Q: What surface does this nanobody cover on its target, a nucleotidyltransferase domain-containing protein from Methanomicrobiales?
Target: MGKPVLTELFKTEERIRILRYVAGQRQVTTTAVAGATETSKPLVSRYLRLLVKGGFCTQRGRAYTWNENARSLAVKRLLNIDLLAAAVPLPEWSRGIGIYGSYAEGTNTADSDLDLWVLVDEYTPDLEIPAARVEKDASAAAGTEANLLILTPERLSDLRETDQPFYTSLIRSSVTLEGASIDNA
Starting binder: QVQLVESGGGLVQAGGSLRLSCAVSGRPASLYLMGWFRQAPGKEREFVAGISPYGVLTYVADSAKGRFTISRDNAKNSVYLQMDSLKPEDTALYYCAAVLPFNLRGIGNEKKYDYWGQGTQVTVSS

The predicted pose of the binder on its target:
Amino acid sequence: MGKPVLTELFKTEERIRILRYVAGQRQVTTTAVAGATETSKPLVSRYLRLLVKGGFCTQRGRAYTWNENARSLAVKRLLNIDLLAAAVPLPEWSRGIGIYGSYAEGTNTADSDLDLWVLVDEYTPDLEIPAARVEKDASAAAGTEANLLILTPERLSDLRETDQPFYTSLIRSSVTLEGASIDNA
Amino acid sequence: QVQLVESGGGLVQAGGSLRLSCAVSGRPASLYLMGWFRQAPGKEREFVAGISPYGVLTYVADSAKGRFTISRDNAKNSVYLQMDSLKPEDTALYYCAAVLPFNLRGIGNEKKYDYWGQGTQVTVSS
């Protein structure tokens, strides 16, 4: 069996830094990864070969492409949740917070926005500044533009009735980071 | 099925004022982050101003700062763009746009807006 064990995949902080970068790009080279992660080329080269052998990447020439198979999607989802759960804690004014879209599915690329939702009992004017802070913090943590959708039970019901394609997509991809979920509505 | 209808455009002399209105129907306006965009002939559509669902936060593009003011009256399901000290370079077709996700960092990105009006023409003569 030529596939790496999980311990080799996550063995060191350096390897995890490389993994987060590679999984977030469409395509990389050893040189680009070494520069981006401030890691030596020999270490990056060994780890990229391990990722290829494990089926997470495909190599063509000097280029490595992140695959979208079941294990690669699961790893990227884990990395996304681990990052965002720490960076985007449940706001005191909300009942729940989560992600949807490509970050929730593990299909995000360097060009992807981060889609978040927050569930509140009632939308009020005094939530607008605190919600902007959540969006800003999430954007900083993910290194990409973050979009925060503020939901109430009433807004969820309205979406279900008036924009069913969006509602279905939201519910289907939703991952709750903390607190109450939105998929029980 | 929210619908947006702009009005208040027209011909005005440089230095003059216009007030554009965006009537929101089908859904309450307070559900949406709203923006004004404009497109001059031969140019790309550009952001003018944006406003949060209750108007606590507003943003105005640098080209319009100090001259344009965005506001809303949710009781009337309407969003407004007050345009003062108009210049010939403000000549454009002005669009109202709406989106459900609250996204202040992307307020100037037209690709974030799901619903658009047909536009109202503003022409500023010298």
């Amino acid at each position: 069996m030529g596939k790496p064990v999980l311990t080799e995949l996550f063995k060191t902080e350096e390897r995890i830094r490389i993994l987060r970068y590679v999984a977030g790009q469409r395509q990389v080279t050893t040189t680009a990864v070494a520069g981006a992660t401030e890691t030596s080329k020999p270490l990056v080269s060994r780890y990229l070969r391990l990722l290829v052998k494990g089926g997470f990447c495909t190599q063509r020439g000097r280029a490595y492409t992140w695959n979208e198979n079941a294990r690669s999607l699961a790893v990227k989802r884990l990395l996304n949740i681990d990052l965002l759960a720490a960076a985007v804690p449940l706001p005191e004014w909300s009942r729940g917070i989560g992600i949807y879209g490509s970050y929730a599915e593990g299909t995000n690329t360097a060009d992807s926005d981060l889609d978040l939702w927050v569930l509140v009992d009632e939308y009020t004017p005094d939530l607008e500044i605190p919600a902007a802070r959540v969006e800003k913090d999430a954007s900083a943590a993910a290194g990409t533009e973050a979009n925060l959708l503020i939901l109430t039970p009433e807004r969820l019901s309205d979406l279900r009735e008036t924009d069913q394609p969006f509602y279905t997509s939201l519910i289907r991809s939703s991952v709750t980071l903390e607190g109450a979920s939105i998929d029980n509505a | 099925q929210v619908q947006l209808v702009e009005s208040g455009g027209g011909l005005v002399q440089a230095g003059g004022s216009l007030r554009l209105s965006c009537a929101v129907s089908g859904r309450p306006a307070s559900l949406y982050l709203m923006g004004w965009f404009r497109q001059a002939p031969g140019k790309e559509r550009e952001f003018v101003a944006g406003i949060s669902p209750y108007g606590v936060l507003t943003y105005v593009a640098d080209s319009a700062k100090g001259r344009f003011t965005i506001s809303r009256d949710n009781a009337k399901n309407s969003v407004y763009l007050q345009m003062d000290s108009l210049k010939p370079e403000d000549t454009a077709l002005y669009y109202c746009a709406a989106v459900l996700p609250f996204n202040l960092r992307g307020i100037g990105n037209e690709k974030k807006y799901d619903y658009w009006g047909q536009g109202t023409q503003v022409t500023v003569s010298s």

A: It covers a target helix bearing Glu128 and Glu135, the strand around Asn147, and another helix bearing Arg155. Numbering is sequential along each chain, not by an antibody scheme. All structures and binding changes here are computed, not measured.

Q: The binder's Leu100, in CDR3, rests against target Leu149 and Leu159. Does L100D send binding up, down or flat?

A: Flat, as predicted. Aspartate forms a salt bridge with target Arg155, perhaps offsetting the lost hydrophobic contact. The starting design remains the running best.

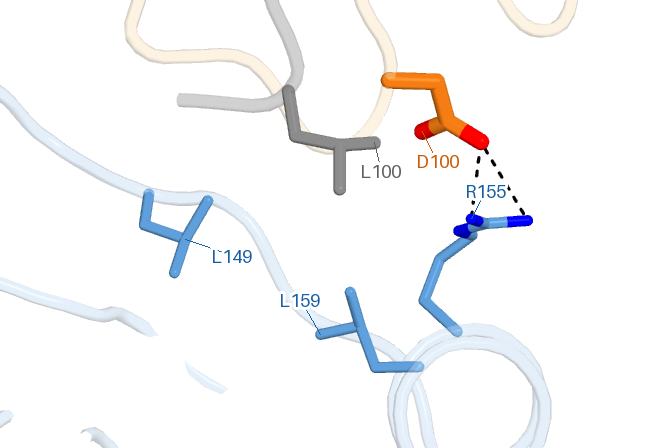
L100D beside target Leu149, Arg155 and Leu159, with the old side chain gray, the new one orange and the target's residues blue. Dashes in these pictures mark polar contacts in a single prediction; a bond that most other predictions lack is treated as absent in the text.

Q: In CDR2, Ser52 hydrogen-bonds to target Glu128, as does the backbone of Tyr54, whose ring lies against target Tyr123 and Pro125. Does S52R+Y54L give the target a stronger partner?

A: No, a far weaker one is predicted, with no reliable placement. Arginine may be too bulky despite its complementary charge, but neither swap is isolated.

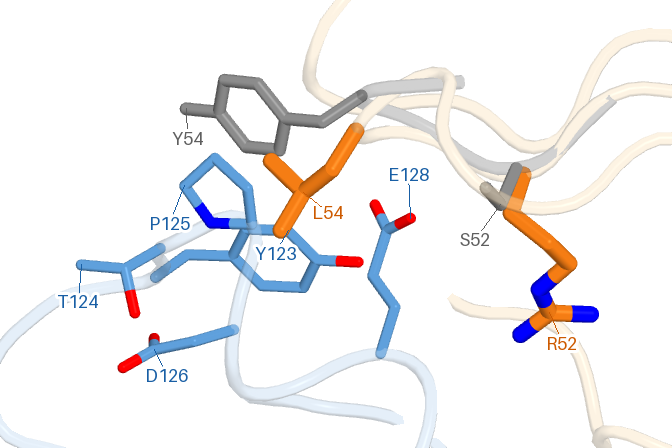
S52R+Y54L laid onto the earlier pose, near target Tyr123, Pro125 and Glu128.

Q: Binder Val56 contacts target Pro125, Glu128 and Ile129, while binder Asn103 hydrogen-bonds to target Asn147. Would V56G+N103I outcompete the running best?

A: No, it is expected to lose heavily, and its position is uncertain. Glycine removes a packing side chain and isoleucine a hydrogen-bonding one; either could matter.

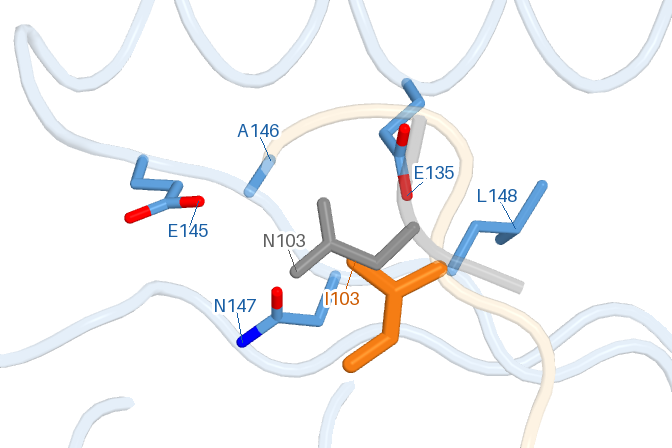
N103I laid onto the earlier pose, near target Glu135, Asn147 and Leu148.

Q: Leu31, in CDR1, meets target Arg155 through packing and a backbone hydrogen bond; Ser52 bonds to target Glu128. Does L31H+S52D make association less stable?

A: Yes, much less in the prediction, which settles on no trustworthy arrangement. Aspartate might repel Glu128, though histidine could contribute.

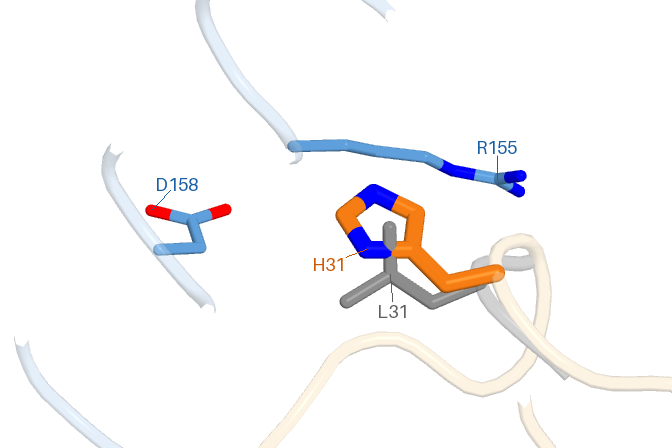
L31H laid onto the earlier pose, near target Arg155 and Asp158.

Q: Y54S+G106D replaces the ring beside target Tyr123 and Pro125, and a CDR3 glycine whose backbone bonds to target Glu145. Which binds more tightly, mutant or running best?

A: The running best is predicted to. The mutant's contacts are unclear, but placing aspartate near Glu145 could be costly.

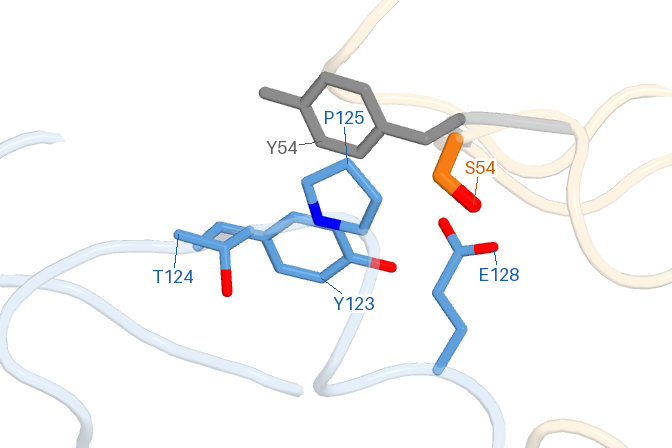
Y54S laid onto the earlier pose, near target Tyr123, Pro125 and Glu128.

Q: Binder Val56 sits against target Pro125, Glu128 and Ile129. Binder Phe102 contacts target Glu128, Ala131, Ala132 and Ile150, pairing backbones with Leu148. How does V56I+F102S affect complex formation?

A: It is predicted to be disfavoured. Ile56 keeps valine's contacts, whereas Ser102 touches only Leu148, making the missing ring the likelier cause.

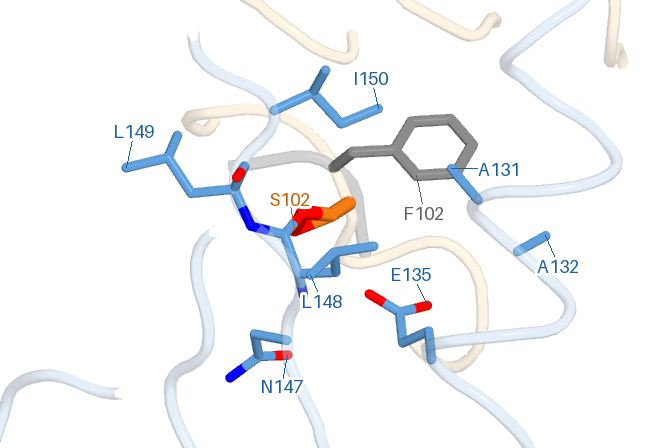
F102S among target Ala131, Ala132, Leu148 and Ile150.

Q: In CDR3, Pro101 grazes target Tyr100, Leu148 and Leu149, and Asn103 bonds to target Asn147. With P101I+N103S, is binding up, down or flat?

A: Up, by prediction, and this becomes the running best. Ile101 reaches target Leu149, Leu151, Arg155 and Leu159, while Ser103 lies against Asn147 and Leu148. The binder shifts, and its Phe102 leaves target Ala131, Ala132 and the Leu148 backbone. Added hydrophobic packing may help, but the swaps share the credit.

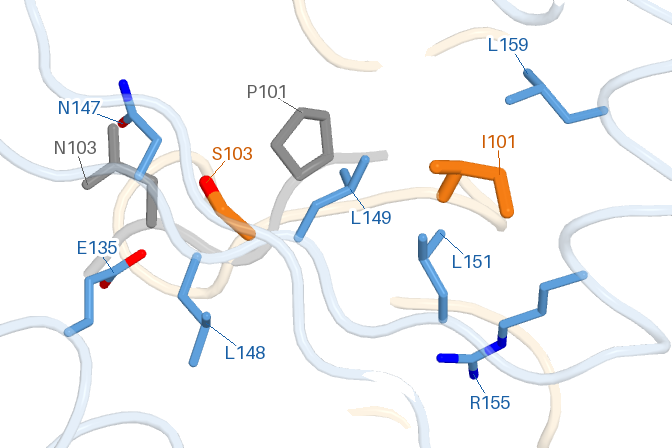
P101I+N103S near target Asn147, Leu148, Leu149, Leu151 and Leu159.

Q: Binder Phe102 now touches target Tyr123, and Ser103 touches target Asn147 and Leu148. Does F102Y+S103G make a stronger partner?

A: No, a weaker one is predicted. Tyr102 pairs backbones with target Leu148 and contacts Ile150, and Gly103's backbone bonds to target Glu135. However, binder Ile101 loses target Leu149 and Leu151, which may outweigh those gains.

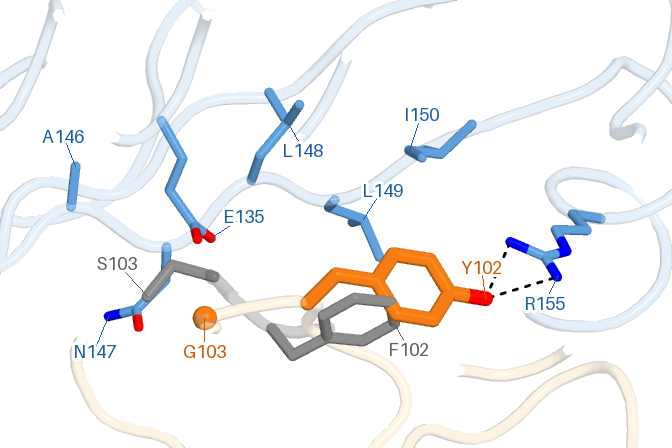
F102Y+S103G near target Glu135, Leu148 and Ile150, with the old binder laid onto the new pose.

Q: F102S+L104M changes the ring against target Tyr123 and the CDR3 leucine against target Ala132. Would it outcompete the running best?

A: No, it is predicted to lose by a wide margin. Ser102 meets target Leu148 and Ile150, but Met104 only brushes Glu135, and binder Ile101 again loses target Leu149 and Leu151. Reduced packing is a plausible cause.

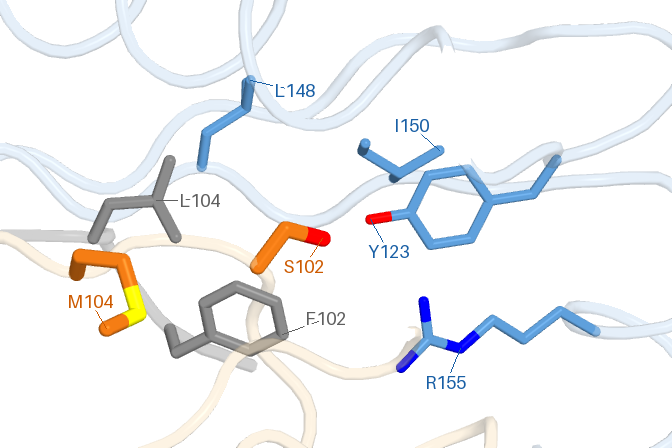
F102S+L104M near target Tyr123, Leu148 and Ile150, with the old binder laid onto the new pose.

Q: Binder Ser52 both touches and hydrogen-bonds to target Glu128. Does S52G make association less stable?

A: Yes, less stable in the model. Glycine hardly reaches Glu128, and the binder shifts. This lone swap suggests that serine's hydroxyl helps anchor CDR2, consistent with the earlier losses involving this position.

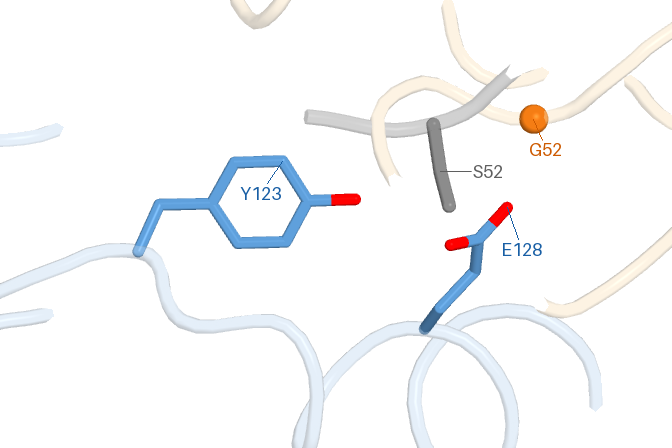
S52G beside target Tyr123 and Glu128.

Q: F102D alone replaces the ring touching target Tyr123. Which binds more tightly, mutant or running best?

A: The running best, computationally. Asp102 contacts target Tyr123 and Ile150 and forms a salt bridge with Arg155, while binder Ile101 loses target Leu151 and Arg155. A charge pair apparently cannot replace phenylalanine here.

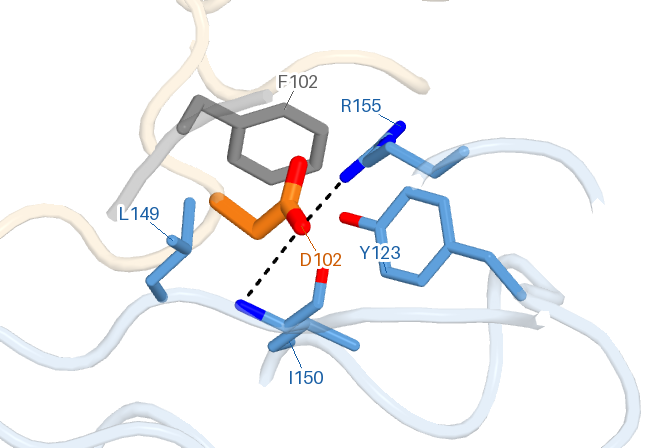
F102D near target Tyr123, Ile150 and Arg155.

Q: Binder Leu33 has no lasting target contact; Tyr54 lies along target Tyr123, Thr124 and Pro125. What does L33Q+Y54A do to complex formation?

A: It is predicted to be favoured, giving a new running best. Gln33 also lacks steady contact, while Ala54 retains Pro125 and the backbone bond to target Glu128. The binder shifts, moving Ile101 from target Leu149 and Leu151 to Asn147. The ring seems dispensable, though either swap could drive the gain.

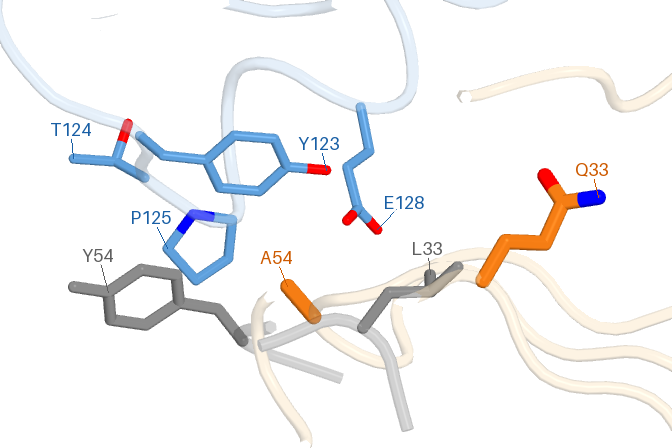
L33Q+Y54A, with target Tyr123, Thr124, Pro125 and Glu128.

Q: Binder Ala54 touches target Pro125 and bonds to Glu128, which binder Gly55 only skims. Is binding up, down or flat with A54T+G55R?

A: Sharply down, as predicted. Thr54 adds contact with target Tyr123 and another hydrogen bond to Glu128, but Arg55 scarcely engages. Binder Val56 loses its backbone bond to Glu128, suggesting a disturbed loop.

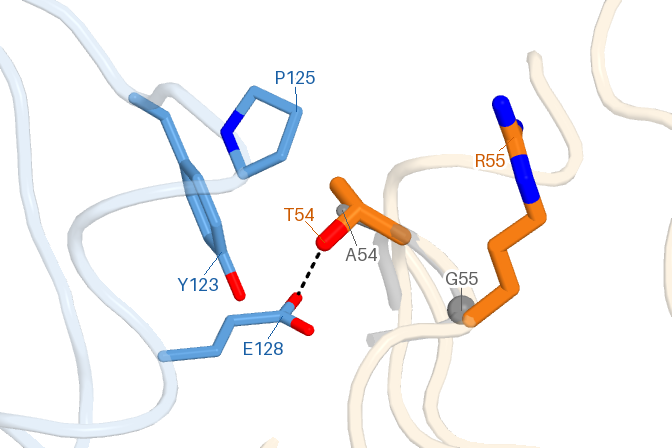
A54T+G55R near target Tyr123, Pro125 and Glu128.

Q: Binder Ile101 rests on target Asn147; Leu104 contacts target Ala132 and bonds through its backbone to Glu135. Does I101D+L104F make a stronger partner?

A: No, a weaker one is expected. Asp101 keeps Asn147 but sits near target Asp115, probably repelling it. Phe104 keeps the backbone bond but loses Ala132, which may also cost.

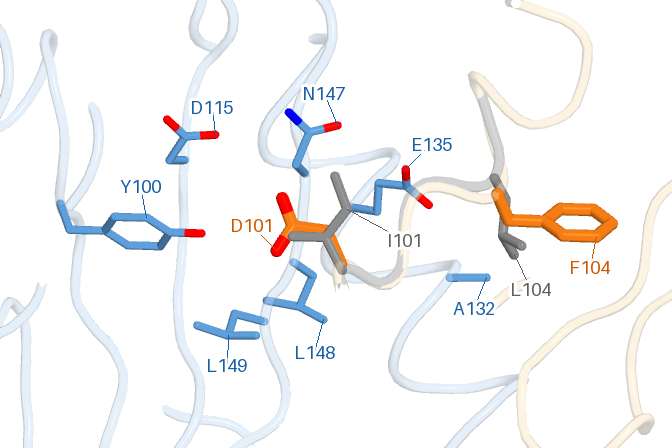
I101D+L104F near target Asp115, Ala132, Glu135 and Asn147.

Q: Binder Leu31 lies against target Arg155, and Gly55 grazes target Glu128. Would L31I+G55S outcompete the running best?

A: Plausibly not; the prediction has them evenly matched. Both replacements keep much the same contacts, so these modest changes seem tolerated. Neither is carried forward.

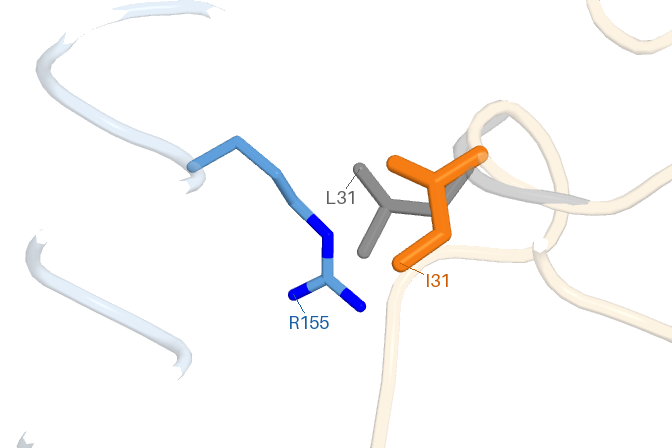
L31I beside target Arg155.

Q: Val99, in CDR3, has no persistent contact with the target. Does V99T make association less stable?

A: No, it is predicted to become more stable, and the swap is kept. Threonine makes no steady contact either, while binder Leu100 loses target Leu149 and Ser103 loses a hydrogen bond to target Asn147. The contacts do not explain the gain.

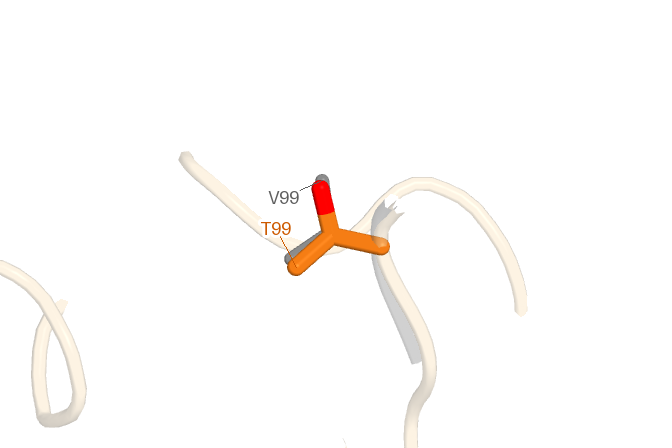
V99T, with no target residue close enough to be drawn.

Q: Binder Leu57, in CDR2, touches target Glu128, and Ile101 touches target Asn147. Which binds more tightly, L57M+I101E or the running best?

A: The running best is predicted to. Met57 only brushes target Glu128, Ile129 and Ala132. Glu101 keeps Asn147 but approaches target Asp115, again suggesting repulsion, although neither acidic swap at 101 appears alone.

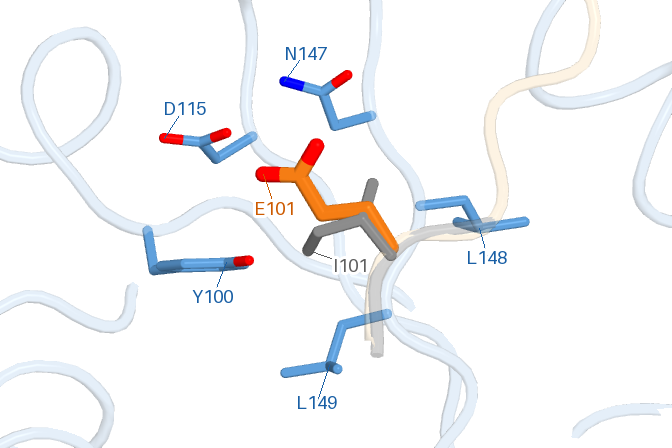
I101E near target Tyr100, Asp115 and Asn147.

Q: Which design is best overall?

A: The one carrying L33Q+Y54A+V99T+P101I+N103S, predicted to bind far better than the start, with a confidently modelled interface.
Its sequence: QVQLVESGGGLVQAGGSLRLSCAVSGRPASLYQMGWFRQAPGKEREFVAGISPAGVLTYVADSAKGRFTISRDNAKNSVYLQMDSLKPEDTALYYCAATLIFSLRGIGNEKKYDYWGQGTQVTVSS

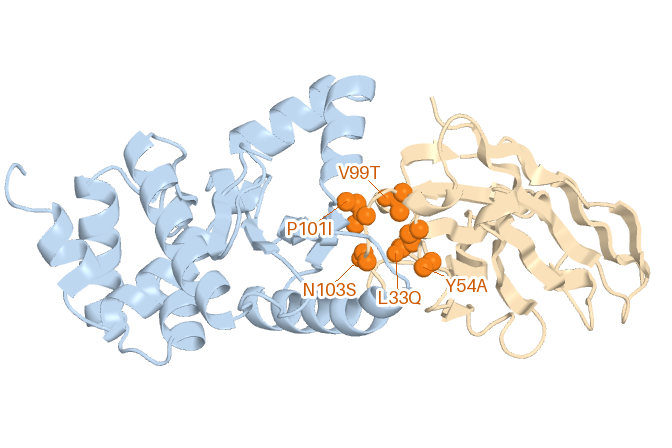
The whole final complex, with the target pale blue, the binder pale orange and side chains that differ from the start as orange spheres.

Q: What does this target want from a binder?

A: The predictions favour a compact CDR2 around target Glu128: a small hydroxyl at Ser52, backbone hydrogen bonds from Ala54 and Val56, and nonpolar packing against target Pro125 and Ile129.

In CDR3 they favour an uncharged Ile101, a small polar Ser103, and Leu104 against target Ala132. Phe102 beats every replacement tried, and in the best design lies among target Ala131, Ala132 and Ile150, pairing backbones with Leu148. Threonine is preferred to valine at 99, for unclear reasons. Binder Arg27 forms a salt bridge with target Asp158, and Lys112 with Asp113 and Glu145, though neither position is varied.

The predictions argue against removing the hydroxyl at binder position 52 or the ring at 102 and, less firmly because those swaps come in pairs, against charge at 52, acids at 101, or enlarging 54 and 55 together.